The target is a PadR-like family transcriptional regulator from Eubacteriales, possibly a single domain of it: MKGSFFCVDNYIGLRYNNITDSDISDGDLAVEVFILPESSERGALTEAVFYILLSLYTPMHGYGIMQNVSRLSGGRVNLGAGTLYGALNTLLEKSWIHALQTDKDSRKKEYVITPLGQTAAQAEMERLKELLENARQIIGGQLQ

The starting binder is a nanobody (VHH) of 112 residues: EVQLVESGGGLVQAGGSLRLSCVASGIISSDSVLAWYRQPPGNERDWVATIVSDRTAYADSVKGRFTVSRDNAKNTLYLQMNSLEPEDTATYYCWDNKNSIWGQGTLVTVSS

Here is the predicted structure of the unmutated complex.
């Protein structure tokens, strides 16, 4: 079951699978989600995975990704090579990123985000916006 | 606002060649990530090729037969398809990473 969503079939949005189209009619995902509440769509992305995806809106090799994630996180996320390449392999299997061909030049392998990966990053951004909005209402006296 | 329009599709015999074009109506920077995807009848959209600056990447199924290129002065992305096979029959789409947009597609049919 590959992430059917509103829509365009596989581009979407497993991420919102807390969204239940409880009255799901048929393969429309916006709808479908709802068989297994959120097993395949469980997850918030970790901060590391999110920043890796965001870094790969620009083609980038592994060392560059590590530097970019550290910078975006203000130094809080410092990926070691093993953790980085484990995450990259997972993202490759999900087809959220592609490896750019380096056959002619093996000096460095670059990665780049795909449309499906962009959908995942956008879904995470929307999740974070919702969390922030709820937190602002509850924390209260500093509504901003 | 950027829009993408593909052209160049059509009917071609196996072994033949076609060149697809994708013209952008807005500004596409030279470092934009542009790609071709294809959707065979009844199937999901599959990646074909990506180009960014002077680097390219290809799906294994098309390596050696297809070449992606771009002409920045014309805001145009190209896909040269050689040695076409019936399995290459699909609607071909271009995609622009920066603006997260797809073209409307151009149909390629490869007959035996």
């Amino acid at each position: 079951m590959k992430g059917s969503f509103f829509c365009v079939d596989n581009y979407i949005g497993l991420r919102y699978n807390n969204i239940t189209d409880s009255d799901i009619s048929d393969g429309d995902l916006a709808v479908e989600v709802f068989i297994l509440p959120e097993s395949s769509e469980r997850g918030a992305l970790t901060e590391a995975v999110f920043y890796i995806l965001l870094s790969l809106y620009t083609p980038m090799h592994g060392y560059g990704i590590m530097q970019n994630v550290s910078r975006l996180s203000g130094g809080r996320v410092n990926l070691g090579a093993g953790t980085l390449y484990g995450a990259l392999n997972t993202l490759l299997e999900k087809s959220w990123i592609h490896a750019l061909q380096t056959d002619k030049d093996s000096r460095k392998k670059e990665y780049v985000i795909t449309p499906l990966g962009q959908t995942a990053a956008q879904a995470e951004m929307e999740r974070l916006k919702e969390l922030l909005e709820n937190a602002r209402q509850i924390i209260g006296g500093q509504l901003q | 606002e950027v829009q993408l329009v593909e052209s160049g599709g059509g009917l071609v015999q196996a072994g033949g060649s076609l060149r697809l074009s994708c013209v952008a109506s807005g500004i596409i920077s030279s470092d934009s990530v542009l790609a071709w995807y294809r959707q065979p009848p009844g199937n999901e959209r599959d990646w074909v090729a990506t180009i960014v600056s002077d680097r390219t990447a290809y799906a294994d199924s098309v390596k050696g037969r297809f070449t992606v290129s771009r002409d920045n002065a014309k805001n145009t992305l190209y896909l040269q398809m050689n040695s076409l096979e019936p399995e290459d029959t699909a609607t071909y789409y271009c995609w622009d990473n920066k603006n997260s947009i797809w073209g409307q597609g151009t149909l390629v049919t490869v007959s035996s």

The site on the target spans strand residues H98 to Q101 and E110 to I113, loop residues such as P59 and T114, and helical residues including Y57, P115 and Q118. The nanobody, numbered sequentially rather than by an antibody scheme, meets the strands largely through CDR2 and the P115 region through CDR3. Its framework contributes too, with W47 against target H98, and Y37 and W102 against target P115.

None of these binders has been made or tested; all structures and outcomes are computed. Each design modifies the best one so far, called the incumbent.

## Design 1: T50D, R55K, W95Y

With T50D and R55K in CDR2 and W95Y in CDR3, predicted binding moves upward, and this design becomes the incumbent. Binder T50 lay against target L100, whereas D50 hydrogen-bonds to target H98, whose imidazole is a natural partner for a carboxylate. K55 gives up the arginine's salt bridge to target E110 and packs along L100, Q101 and E110. Y95 keeps target P115 but loses the tryptophan's contacts with T114 and Q118.

The pose shifts, and binder N97 trades its hydrogen bond to the target backbone at Y57 for one at I113. This comparison alone cannot apportion the gain.

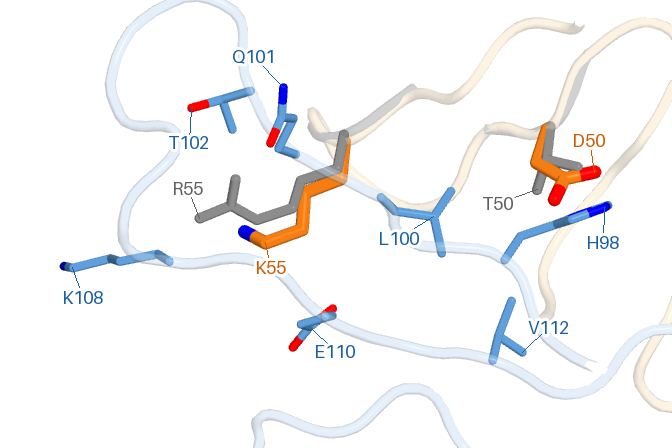
R55K and T50D near target H98, L100 and E110, with old side chains in gray, new ones in orange and target residues in blue. Dashes in these pictures mark polar contacts in a single prediction; the text follows the consensus of the predictions, so the two can differ.

## Design 2: V33I, K55R, N97Y

When V33I, K55R and N97Y enter the binder, predicted affinity falls. In CDR1, I33 keeps target P59 but exchanges V112 for L100. R55 does not recover its salt bridge, reaching instead toward target D103 and K104. Y97 rests on target V112, without the asparagine's hydrogen bonds to I113 and Q118.

Binder T56 also loses its backbone-to-backbone hydrogen bond with target Q101 as the pose shifts. Losing polar anchors in both CDR2 and CDR3 plausibly explains the decline.

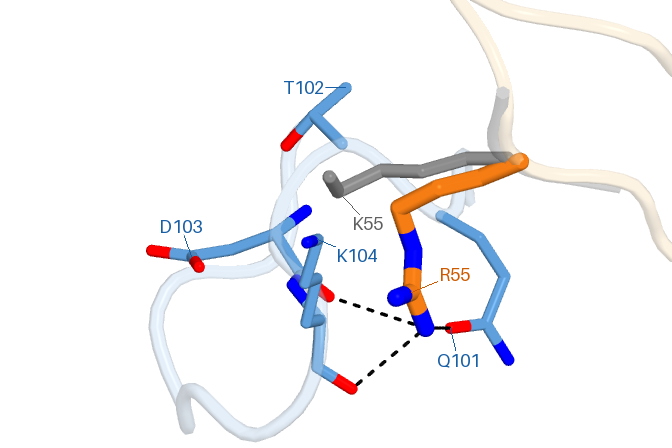
K55R beside target Q101, T102, D103 and K104.

## Design 3: D50Y, D54S, T56R, Y95F

Compared with the incumbent, the binder carrying D50Y, D54S, T56R and Y95F shows a loss of predicted affinity. It docks differently, with Y50 on target P59 and V112 and the bond to H98 gone. In CDR2, S54 and R56 find no lasting partner, where D54 grazed the target and T56 paired with its Q101 backbone. F95 still covers target P115 and adds Q118. The new packing apparently fails to replace the hydrogen bonds of CDR2.

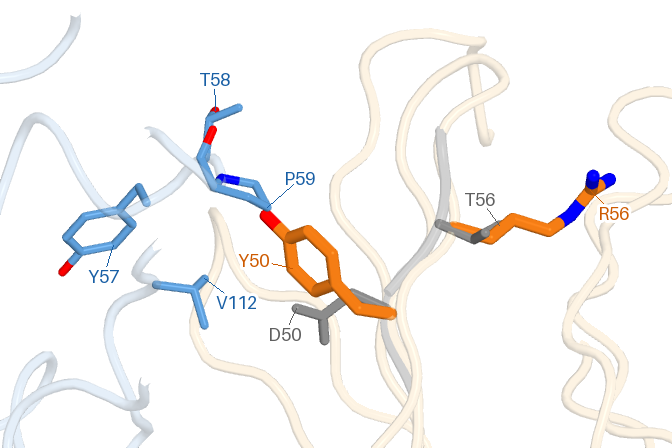
D50Y and T56R, shown with target Y57, T58, P59 and V112.

## Design 4: V33I

For V33I alone, the predicted direction is steeply downward. Binder V33 sits against target P59 and V112, and with one more methylene group no reliable complex emerges. A close fit that suits valine is a reasonable inference. Isoleucine did find a place in the shifted pose of design 2, however, so a simple clash may not be the whole explanation.

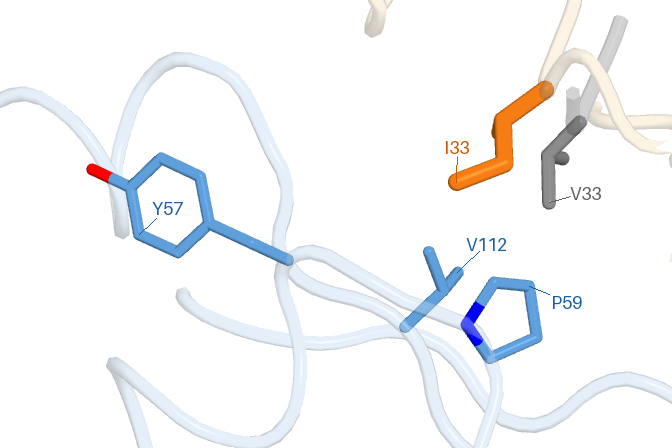
V33I with target Y57, P59 and V112.

## Design 5: Y95N

Putting Y95N into CDR3 lowers predicted affinity. The tyrosine ring lay on target P115, which the small, polar asparagine only brushes. Binder N97 picks up contacts with target T114, P115 and Q118, while binder V33 slips off P59. Aromatic faces pack well against proline rings, and losing that pairing probably accounts for the drop.

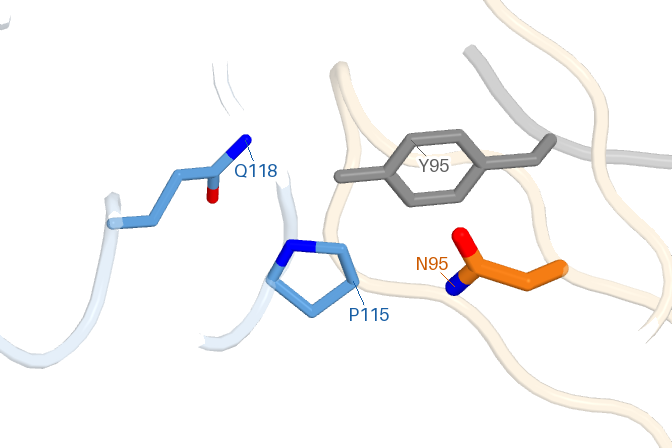
Y95N next to target P115 and Q118.

## Design 6: V33T, D50T, Y95W, S100I

Relative to the incumbent, V33T, D50T, Y95W and S100I bring a large loss of predicted affinity. No dependable pose remains to inspect. The mutations put a hydroxyl into the nonpolar contact with target P59 and V112, remove the carboxylate that bound H98, and enlarge the ring over P115. They also take away the CDR3 serine's hydrogen bond to target Q118. Their separate effects are unknown.

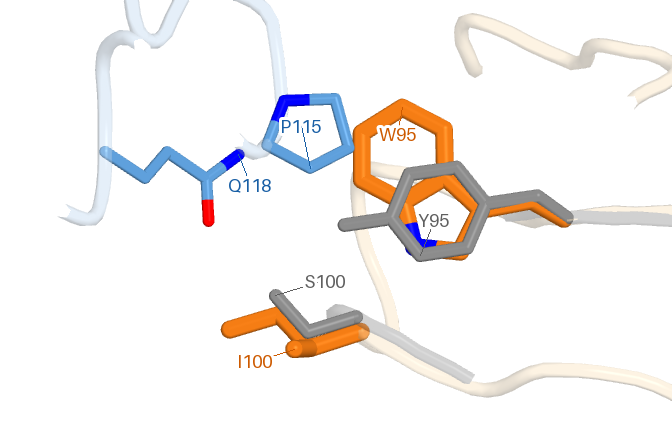
Y95W and S100I laid onto the incumbent's pose, near target P115 and Q118.

## Design 7: T56I, Y95D, N97R

With T56I, Y95D and N97R, modelled binding heads sharply downward, and the binder cannot be placed with confidence. D95 offers a charge where a ring covered target P115. R97 replaces a short amide, bonded to target I113 and Q118, with a long cation. The CDR3 changes are likely suspects, since binder T56 bonded to target Q101 through its backbone, but T56I cannot be cleared.

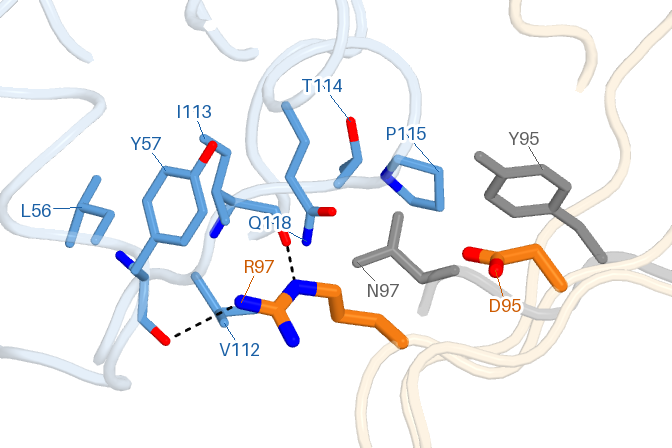
N97R and Y95D among target Y57, I113, P115 and Q118.

## Design 8: D50T

When D50T restores the original threonine, predicted affinity declines. Binder residue 50 leaves target H98 and returns to L100. Binder Y95 and N97 gain hydrogen bonds to target Q118 in the shifted pose, yet these do not compensate. This isolated reversal supports D50 as a contributor in design 1, probably through its bond to the histidine.

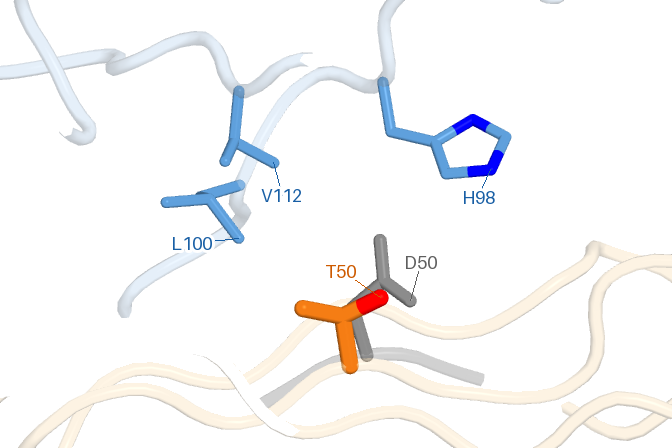
D50T with target H98, L100 and V112.

## Design 9: V52W

Against the incumbent, the binder carrying V52W in CDR2 shows a gain in predicted affinity and takes its place. The valine touched only target L100. In a shifted pose, the indole spans P59, L100 and E110, so the benefit likely comes from covering more of the target's surface.

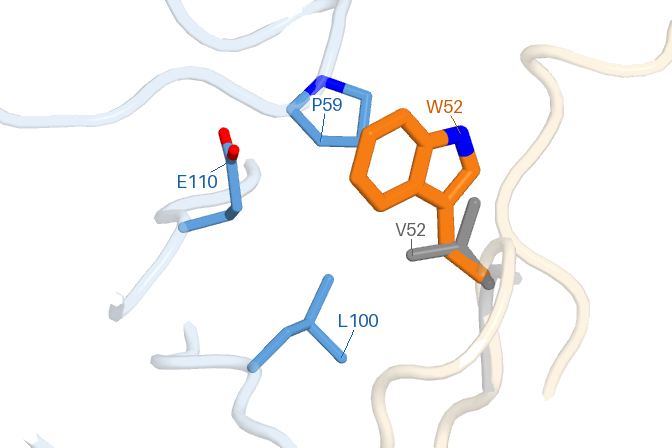
V52W against target P59, L100 and E110.

## Design 10: Y58F

For Y58F, predicted binding shows no clear movement, and the incumbent stays. Neither residue at this CDR2 position makes sustained contact with the target, so removing the hydroxyl has little to disturb.

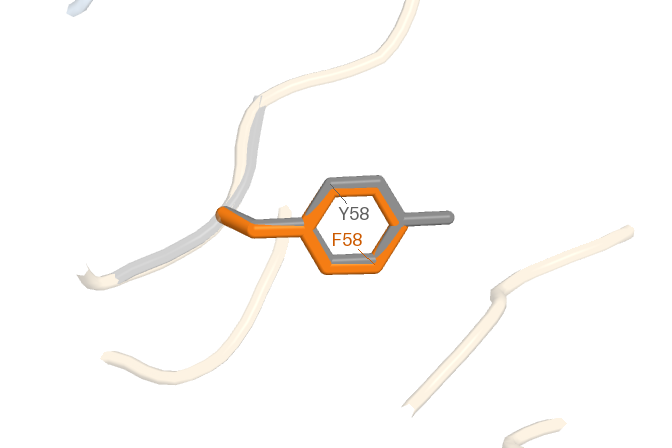
Y58F, with no target residue close enough to draw.

## Design 11: W52R, D54K, Y95N, N97Q

When W52R, D54K, Y95N and N97Q go in together, predicted affinity plunges. No credible docking results. The binder loses its aromatic cover of target P59, L100 and P115, and the amide that bonded to I113 and Q118 sits on a longer arm. D54K reverses a charge that only grazed target T102. Y95N was already unfavorable alone, but the shares of the others are unresolved.

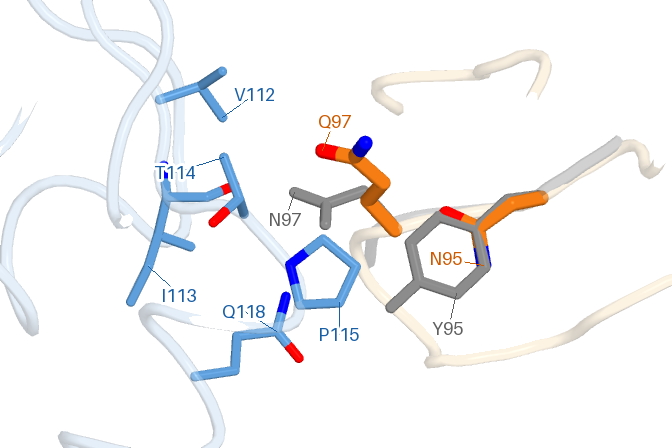
N97Q and Y95N laid onto the incumbent's pose, beside target I113, P115 and Q118.

## Design 12: W52V, Y58F, Y95W, S100D

Compared with the incumbent, the binder carrying W52V, Y58F, Y95W and S100D gains predicted affinity and is carried forward. W95 extends the tyrosine's contact with target P115 to T114 and Q118. Binder D100 hydrogen-bonds to target Q122, a helical turn beyond the serine's partner, Q118. V52 retains target P59 and L100 but releases E110, while F58 stays clear of the interface.

As the pose shifts, binder N97 returns from the backbone of target I113 to that of Y57, and binder V33 leaves P59. The CDR3 changes are the likeliest source of the gain, since valine at 52 previously trailed tryptophan and Y58F was neutral. Neither CDR3 mutation is tested alone.

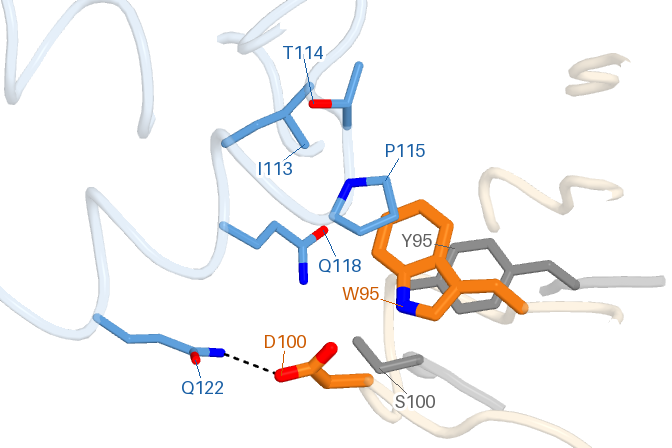
Y95W and S100D along target T114, P115, Q118 and Q122.

## Design 13: D54E, K98G, D100L

With D54E, K98G and D100L, predicted binding turns far downward, leaving no trustworthy pose. Leucine cannot reproduce the aspartate's hydrogen bond to target Q122. Binder K98 only skimmed target Y57 and T58, but glycine there could loosen CDR3. Binder D54 had no regular partner, so contacts say little about lengthening it.

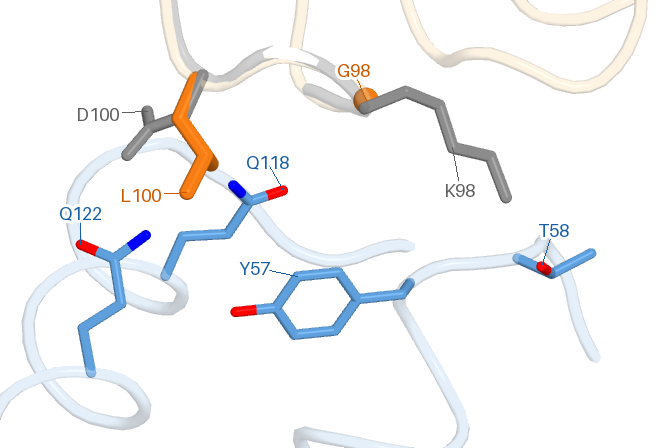
D100L and K98G laid onto the incumbent's pose, with target Y57, T58, Q118 and Q122.

## Design 14: D50T, K55T, A57I, N97L

Introducing D50T, K55T, A57I and N97L greatly weakens predicted affinity. The binding geometry becomes uncertain. The mutations remove the side chains bonded to target H98, Y57 and Q118, along with the salt bridge that binder K55 makes to target E110 in the incumbent. A57I adds bulk in CDR2 where alanine lightly met target A99 and L100. Stripping so many polar links at once is a plausible cause.

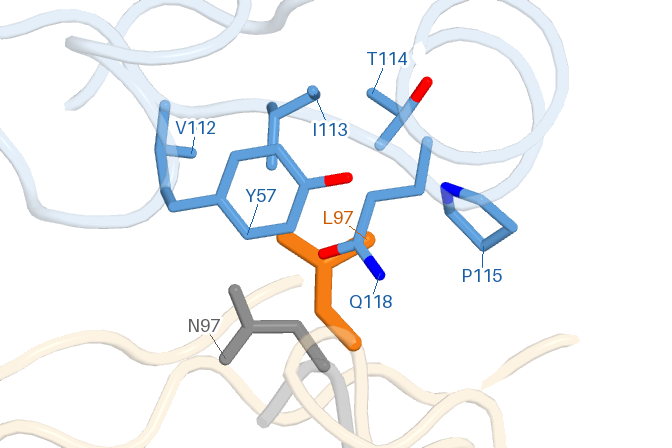
N97L laid onto the incumbent's pose, near target Y57, I113 and Q118.

## Design 15: N99R

Beside the incumbent, the binder carrying N99R shows essentially unchanged predicted affinity and is not adopted. The pose shifts, but neither side chain at this CDR3 position engages the target consistently, and the added charge finds no partner.

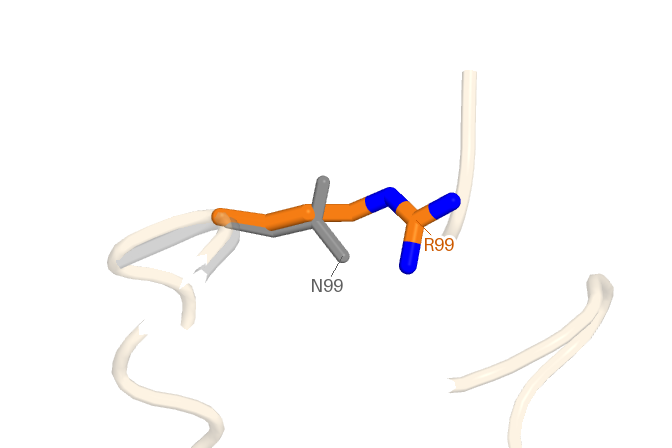
N99R, with no target residue within drawing range.

## Design 16: V33Y, V52L, D54N, K55S

For V33Y, V52L, D54N and K55S, the predicted direction is strongly downward. No convincing complex forms. Tyrosine may crowd the place where valine met target V112, and serine cannot keep the lysine's salt bridge to E110. Size alone is a weak argument against leucine beside target P59 and L100, since tryptophan fitted there earlier. D54N alters a residue with no stable contact.

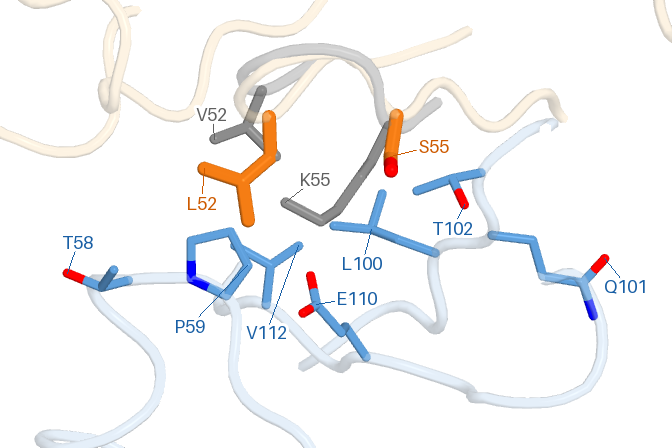
K55S and V52L laid onto the incumbent's pose, with target P59, L100, T102 and E110.

## What the target asks of a binder

The best overall is design 12, which differs from the start by T50D, R55K, Y58F and S100D: EVQLVESGGGLVQAGGSLRLSCVASGIISSDSVLAWYRQPPGNERDWVADIVSDKTAFADSVKGRFTVSRDNAKNTLYLQMNSLEPEDTATYYCWDNKNDIWGQGTLVTVSS

Its predicted binding is far better than that of the starting nanobody, although confidence in the modelled interface is only moderate.

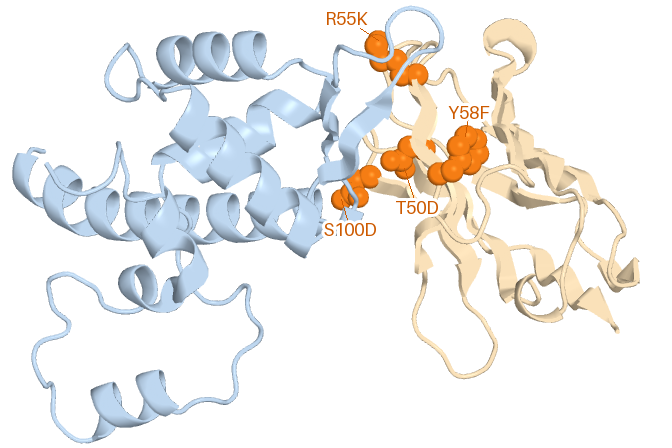
The final complex, with the target in pale blue, the binder in pale orange and side chains that differ from the start as orange spheres.

Along the target's strands, the predictions favor binder D50 facing H98 and a small valine at 33 against V112. Binder 52 suits a hydrophobic side chain over target P59 and L100: tryptophan helps as a single change, although the best design uses valine. That design also keeps binder K55 paired with target E110, and the backbone of binder T56 with Q101.

Around target P115, the predictions favor an aromatic residue at binder 95, flanked by framework Y37 and W102, with tryptophan reaching more of the target than tyrosine. Short polar side chains complete this region, with binder N97 bonding to target Y57 and Q118, and binder D100 to Q122. The evidence for these two comes only from combined mutations.

The clearest things to avoid are isoleucine at binder 33, threonine at 50 and asparagine at 95, each of which lowers predicted affinity by itself. Designs that remove several polar anchors together also fare poorly, while the mutations tried at binder 58 and 99 make little difference.